Engineer: The target is an ACT domain-containing protein from Sphingomonadaceae: MSNAVTLRVEAEGSAGLLCRLIGLLAQRDLDIPALEVRSWREGVSEITIMIEGADADAIDIIAARMQRFIGVLTVRKEGL

The starting antibody Fv, numbered sequentially along each chain, is: VH: EVQLVESGGGLVQPGGSLRLSCAASGFTSNLYETHWVRQAPGKGLEWVASIVPILDEIYYADSVKGRFTISADTSKNTAYLQMNSLRAEDTAVYYCARKNLVLSSSSSDDYEYWGQGTLVTVSS VL: DIQMTQSPSSLSASVGDRVTITCRASQDIGYYLAWYQQKPGKAPKLLIYSFYRLQSGVPSRFSGSRSGTDFTLTISSLQPEDFATYYCQQDYNPDQPLTFGQGTKVEIK

Predicted complex (target, then binder):
């Protein structure tokens, strides 16, 4: 069974915001096997973050904190 | 089916207290914010308080700080607004609203849900 | 506090008309603006969030746009069920009060 969770984040395009998003994962020493950023029209980026080895509670807290960042429009959890 | 139901409104004298409840049903996630928003008769919408249970974050409007307390019981999927030292200007319909912080990729979930409101009347 | 100023405060329109309501924020709020519809005796209903995204079940005749701190709600062809009061609301900073505009009443005729 896969223990990976994918977060799909729509956010304003900014390297600084991307750094803050990844920083939440780094604070918990989580592995990121895949990361993809696609630019979107109107200054929005779609950021796909695969996260491995985290328990469900940690993922939920991280996703909730991401949604609270200024510049984050939506956070979606994709899995299995 | 997803629902929010407010209860606990009523008639109270100035200086009195009421406790409002916002019971949620049909939700399966604790990834949400709950807001209390009030509307005085014939007036617009005014934000009152917010709680984000999973992050332990609480915010109040200046007009209610020190008098109102928002809380949540996540095991009962219910939020509360304890209103103390009530004043005539607190008379309003009180709505609860719930905003999803994290959406499913295949979700039919709405971004935000509202209850139908509960009337609080503060009058001598 | 961030102040949201709506215009007009009211308007009269016929079924089929294109209706435009504007909302100006007192400071930069990025993309964090929502539009609500409210009918008498009913709770507000979210139409649009993040200035342009439609809530599930909202008809495509509703759209939102942004120019700096000016935001616009457009109803492309007004329907009988669209006669209501419309509010904008900012959600820019979780630590600041959520601020609603004063409302725009859309009336028949």
């Amino acid at each position: 069974m896969s223990n990976a969770v994918t977060l799909r984040v729509e956010a304003e395009g900014s390297a600084g915001l991307l750094c803050r998003l990844i920083g939440l994962l780094a604070q918990r020493d989580l592995d990121i096997p895949a990361l993809e950023v696609r630019s979107w029209r109107e200054g929005v980026s779609e950021i796909t973050i695969m996260i491995e080895g985290a328990d469900a509670d940690a993922i939920d807290i991280i996703a909730a904190r991401m949604q609270r960042f200024i510049g984050v429009l939506t956070v979606r959890k994709e899995g299995l | 089916e997803v629902q929010l139901v407010e209860s606990g409104g009523g008639l109270v004298q100035p200086g009195g207290s009421l406790r409002l409840s916002c019971a949620a049903s049909g939700f399966t996630s604790n990834l949400y914010e709950t807001h209390w928003v009030r509307q005085a008769p014939g007036k617009g919408l005014e934000w009152v308080a917010s709680i984000v249970p999973i992050l332990d974050e609480i915010y109040y409007a200046d007009s209610v700080k020190g008098r109102f307390t928002i809380s949540a019981d996540t095991s009962k999927n219910t939020a509360y607004l304890q209103m103390n030292s009530l004043r005539a200007e607190d008379t309003a319909v009180y709505y609860c609203a719930r905003k999803n912080l994290v959406l499913s990729s295949s979700s039919s979930d709405d971004y935000e849900y509202w209850g139908q409101g509960t009337l609080v009347t503060v009058s001598s | 506090d961030i102040q949201m100023t709506q215009s007009p405060s009211s308007l009269s329109a016929s079924v089929g008309d294109r209706v435009t309501i504007t909302c100006r924020a007192s400071q930069d709020i990025g993309y964090y603006l929502a539009w609500y519809q409210q009918k008498p005796g009913k709770a507000p209903k979210l139409l649009i969030y993040s200035f342009y995204r439609l809530q599930s079940g909202v008809p495509s005749r509703f759209s939102g746009s942004r120019s700096g701190t000016d935001f616009t709600l457009t109803i492309s062809s007004l329907q009988p069920e669209d006669f209501a009061t419309y509010y904008c609301q900012q959600d820019y900073n979780p630590d600041q009060p959520l601020t609603f505009g004063q409302g725009t009443k859309v009336e028949i005729k």

Analyst: All structures and effects here are computed predictions, not measurements.

Engineer: Heavy-chain V52 grazes target R68, and light-chain Y52 has no stable contact. What are heavy-chain V52I and light-chain Y52P likely to do to binding?

Analyst: Likely enhance it, so this candidate becomes the template. I52 packs against R68, and P52 brushes target R41. Light-chain P94's backbone gains a hydrogen bond to R68, while heavy-chain E57 and V102 lose target R65 and R76, respectively. Closer packing around R68 may help, but neither mutation is isolated.

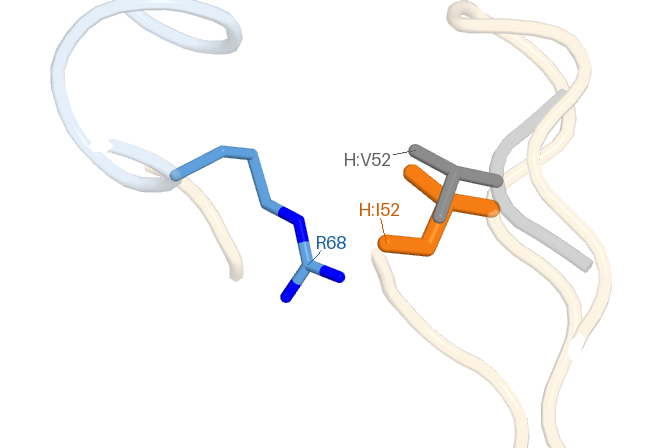
Heavy-chain V52I beside target R68, with the old side chain gray, the new one orange and the target blue. These views use one predicted model apiece and draw its polar contacts as dashes; the text counts only contacts that most of the models share.

Engineer: Light-chain Y92 rests on target I70. Does Y92N strengthen or weaken the complex?

Analyst: Weakens it, by prediction. N92 hardly reaches I70, and light-chain P94's bond to target R68 disappears, though heavy-chain L101 now meets R68. A small amide probably covers hydrophobic I70 poorly.

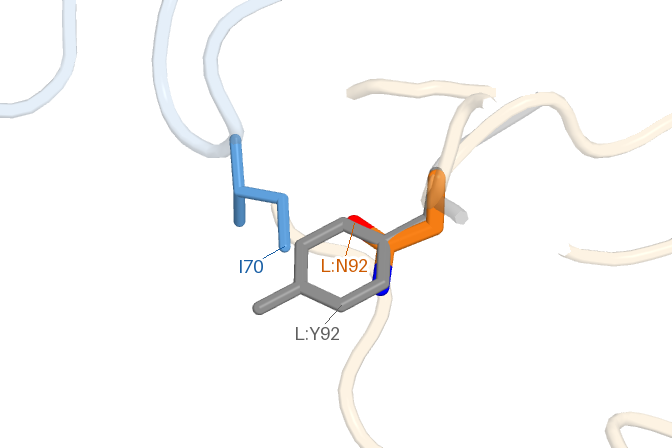
Light-chain Y92N beside target I70.

Engineer: Heavy-chain L101 packs against target A64 and Q67. Heavy-chain L103 touches target T74 and R76 and pairs backbones with V75 and K77. What's the likely effect of L101F with L103V?

Analyst: Likely a large loss in binding. No reliable pose emerges. This CDR-H3 stretch may be sensitive to side-chain shape, but either mutation could be responsible.

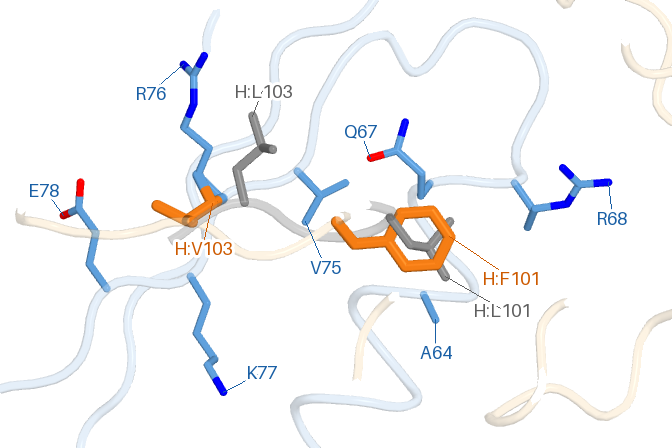
Heavy-chain L101F and L103V near target A64, Q67, R68 and V75 through E78.

Engineer: Light-chain Y31 contacts target R41, V44 and L73 and hydrogen-bonds to E42's backbone. Would a Y31F variant lose grip?

Analyst: No, its predicted grip stays about the same, and the template stands. F31 keeps only V44 and L73, suggesting the hydroxyl is dispensable.

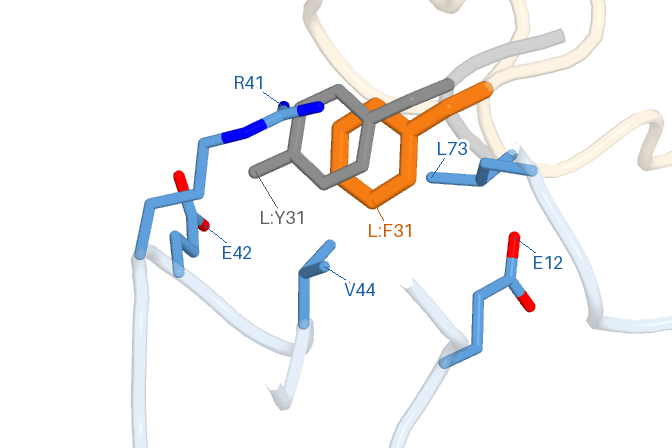
Light-chain Y31F among target E12, R41, E42, V44 and L73.

Engineer: What's light-chain Y31S, at that same tyrosine, likely to do alongside heavy-chain S107E, whose serine has no lasting contact?

Analyst: Likely diminish binding sharply, with no dependable pose. Losing the ring that covers target V44 and L73 is a plausible cause, though the added charge could also contribute.

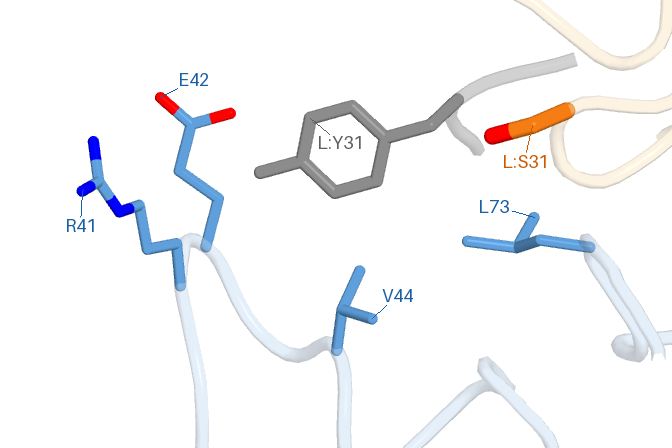
Light-chain Y31S near target R41, E42, V44 and L73.

Engineer: Heavy-chain L31 lies against target D60, and heavy-chain V102 against target A63 and V75. Do L31D and V102Y strengthen or weaken the complex?

Analyst: They're predicted to weaken it greatly. Y102 keeps those contacts, reaches target K77 and hydrogen-bonds to D60, but D31 puts negative charge beside D60. Repulsion, the ring's bulk or both may outweigh the gains.

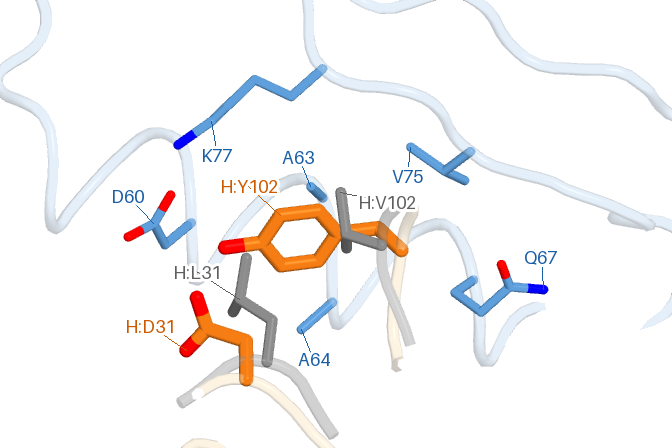
Heavy-chain L31D and V102Y near target D60, A63, V75 and K77.

Engineer: Heavy-chain S105 pairs backbones with target K77 and touches E78. Light-chain R53 forms a salt bridge with target E10, packs against W40 and sits near positively charged R76. What's the likely effect of S105P with R53Y?

Analyst: Likely a severe loss in binding, and the pose is uncertain. Proline has no backbone NH to donate and tyrosine cannot form the salt bridge, so both are suspects.

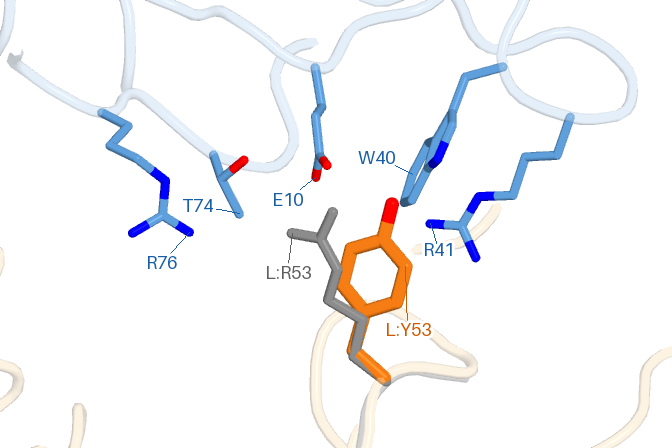
Light-chain R53Y, laid onto the template's pose, near target E10, W40, R41, T74 and R76.

Engineer: Heavy-chain I52 packs against target R68, and heavy-chain E57 forms a salt bridge with it. Would a variant with I52L and E57K lose grip?

Analyst: Yes, its predicted grip loosens drastically, leaving no credible pose. Lysine would presumably repel R68, though leucine's different shape may also matter.

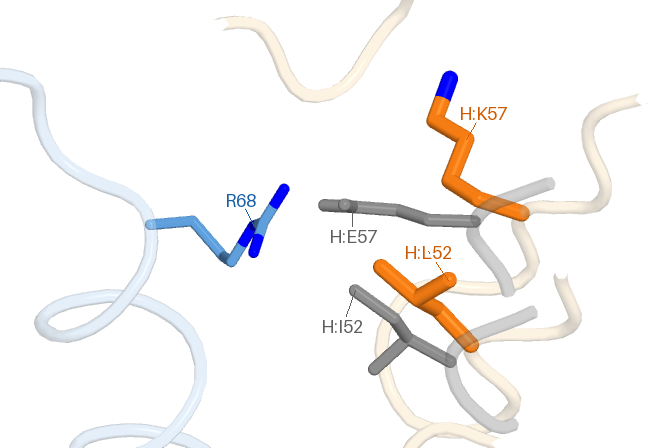
Heavy-chain I52L and E57K beside target R68.

Engineer: Heavy-chain L31 touches target D60, and light-chain S50's backbone hydrogen-bonds to target R41. What are L31H and S50N likely to do to binding?

Analyst: Likely diminish it greatly. H31 hydrogen-bonds to target D57 and packs against D60 and I61, while N50 has no stable contact. These contacts don't readily explain so large a drop.

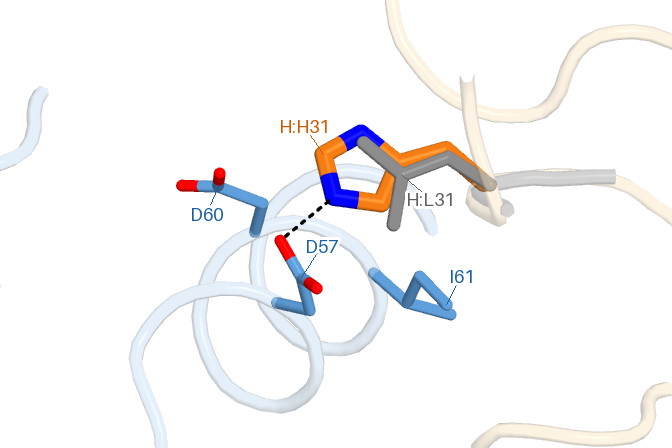
Heavy-chain L31H near target D57, D60 and I61, with the old binder laid onto the new pose.

Engineer: Light-chain R53 bridges to target E10, and heavy-chain S108 has no regular partner. Does R53Y with S108K strengthen or weaken the complex?

Analyst: Weakens it, in the prediction. Y53 hydrogen-bonds to E10 and packs against target W40 and T74, while K108 finds no partner. A neutral hydrogen bond may be a poor substitute for the charge pair.

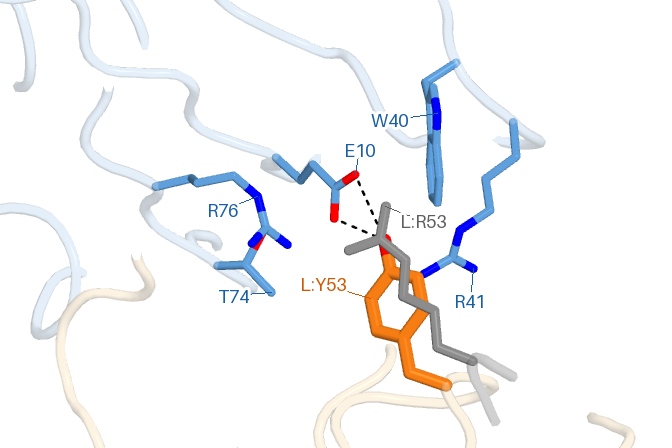
Light-chain R53Y among target E10, W40, R41, T74 and R76.

Engineer: Heavy-chain V102 sits on target A63 and V75, and light-chain F51's backbone bonds to target R41. What's the likely effect of V102I with F51A?

Analyst: Likely a loss in binding. Both positions keep their contacts, but heavy-chain I54 leaves target D60, and light-chain R53 approaches like-charged R41. Extra bulk or the missing ring may shift the fit.

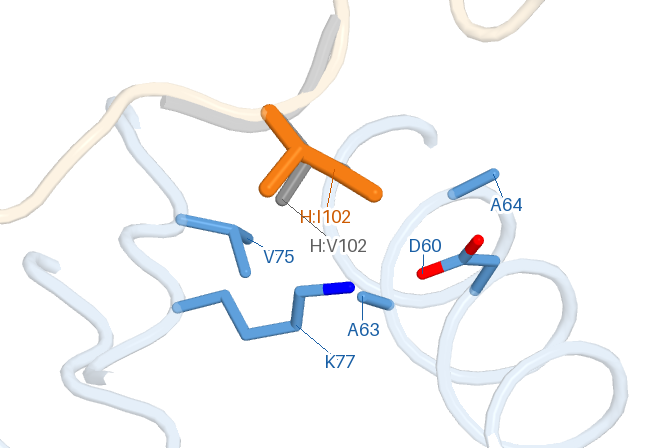
Heavy-chain V102I near target D60, A63, A64, V75 and K77.

Engineer: Heavy-chain L55 packs against target A64, R65 and R68, and light-chain S50 bonds to target R41. Would a variant with L55D and S50R lose grip?

Analyst: No, its expected grip is about the same, so the template stays. D55 forms salt bridges with R65 and R68, and R50 hydrogen-bonds to the backbone of target V72 and L73. Heavy-chain I54 shifts from target D60 and I61 toward A64 and R65, and heavy-chain V102 loses target V75. Gains and losses appear to cancel.

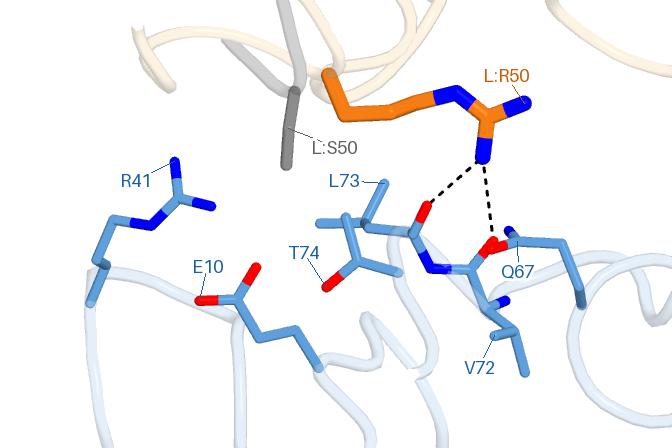
Light-chain S50R near target E10, R41, Q67, V72, L73 and T74.

Engineer: Heavy-chain E33 forms a salt bridge with target R68, and heavy-chain S104 skims target K77. What are E33Y and S104T likely to do to binding?

Analyst: Likely enhance it, making this candidate the template. Y33 packs against R68 and hydrogen-bonds to it and target Q67. T104 packs against K77, and heavy-chain Y59 gains a hydrogen bond to R68. With heavy-chain E57 still supplying negative charge, a ring may suit position 33, though T104 could share the credit.

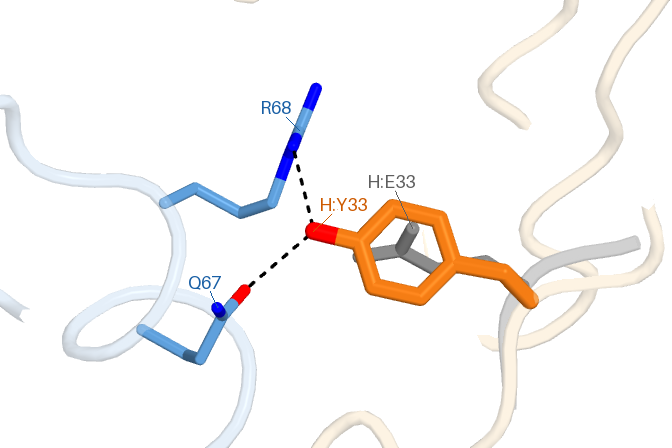
Heavy-chain E33Y beside target Q67 and R68.

Engineer: Heavy-chain N100 makes no consistent target contact. Does N100P strengthen or weaken the complex?

Analyst: It's predicted to strengthen it, and joins the template. P100 makes no contact either, but heavy-chain D110 gains a salt bridge with target R76. Proline may hold CDR-H3 in a favorable shape.

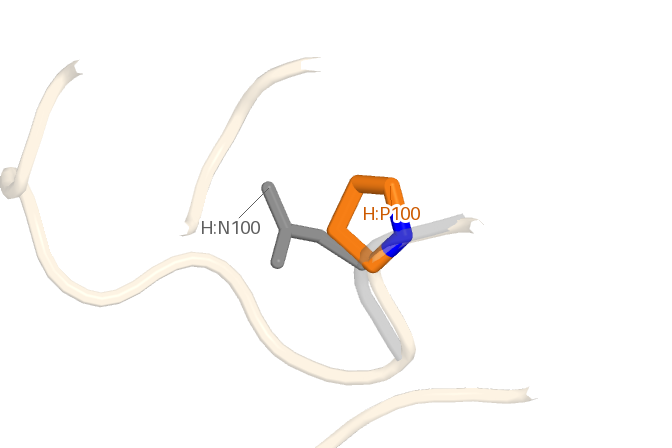
Heavy-chain N100P, with no target residue close enough to draw.

Engineer: Heavy-chain L101 rests against target A64 and Q67. What's the likely effect of L101F alone?

Analyst: Likely a large loss in binding. F101 touches the same residues, so the contacts don't explain it; perhaps the ring fits poorly against the helix. This mutation might also account for the earlier loss with heavy-chain L103V.

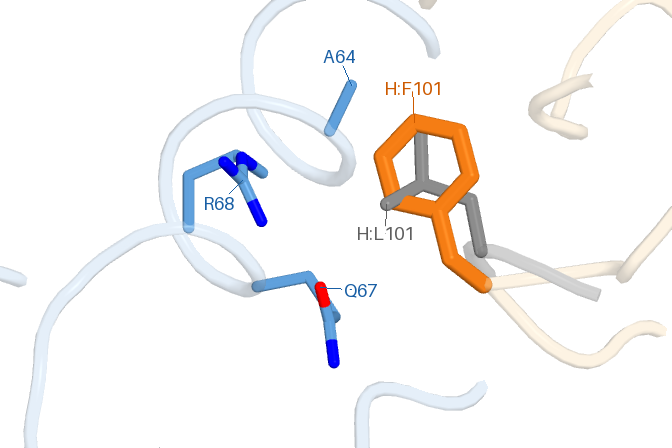
Heavy-chain L101F near target A64, Q67 and R68.

Engineer: Heavy-chain L103 pairs backbones with target V75 and K77 and touches R76. Light-chain R53 bridges to target E10, near R41. Would a variant with L103S and R53F lose grip?

Analyst: Yes, its modelled grip loosens. S103 keeps leucine's contacts, while F53 packs against R41 without the E10 bridge. Heavy-chain Y33 loses its bond to target Q67, and heavy-chain D110 its bridge to R76. The lost polar contacts may be responsible.

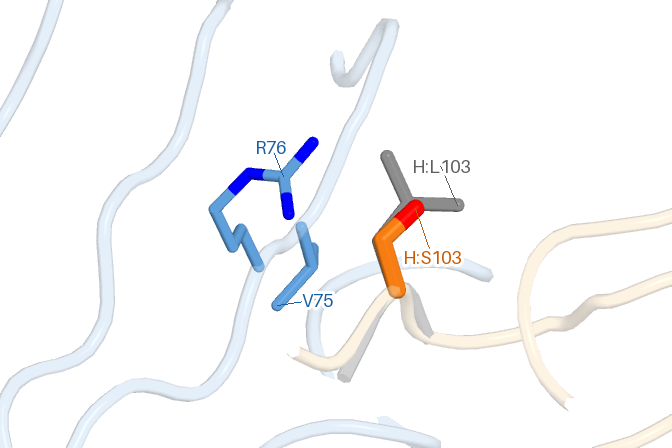
Heavy-chain L103S beside target V75 and R76.

Engineer: Which design comes out best?

Analyst: The one carrying heavy-chain E33Y, V52I, N100P and S104T with light-chain Y52P. It has a confident interface and is predicted to bind far better than the start: VH: EVQLVESGGGLVQPGGSLRLSCAASGFTSNLYYTHWVRQAPGKGLEWVASIIPILDEIYYADSVKGRFTISADTSKNTAYLQMNSLRAEDTAVYYCARKPLVLTSSSSDDYEYWGQGTLVTVSS VL: DIQMTQSPSSLSASVGDRVTITCRASQDIGYYLAWYQQKPGKAPKLLIYSFPRLQSGVPSRFSGSRSGTDFTLTISSLQPEDFATYYCQQDYNPDQPLTFGQGTKVEIK

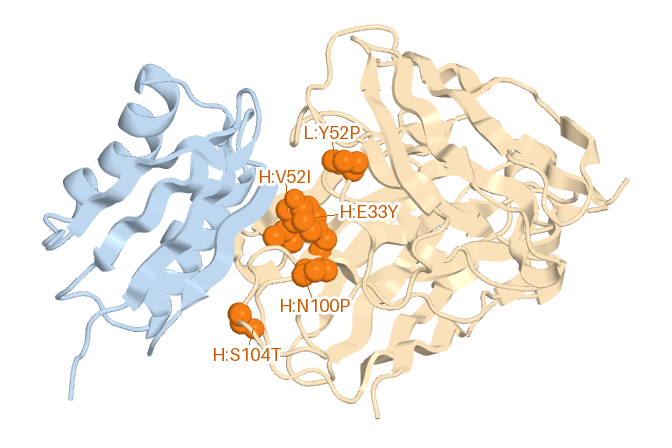
The final complex, with the target pale blue, the binder pale orange and side chains differing from the start as orange spheres.

Engineer: What does this target want from a binder?

Analyst: The predictions favor surrounding target R68 with tyrosines at heavy-chain 33 and 59, isoleucine at 52 and an acid at 57. In CDR-H3, they favor proline at 100, leucine at 101 against target A64 and Q67, compact valine at 102, and backbone pairing from 103 to target V75 and K77. On the light chain, they favor aromatic rings at 31, over target V44 and L73, and at 92, over I70, plus arginine at 53 facing E10.

They disfavor phenylalanine at heavy-chain 101 and asparagine at light-chain 92. Less certainly, since these mutations came in pairs, they argue against negative charge beside target D60, positive charge beside R68, proline at heavy-chain 105 and giving up the E10 salt bridge.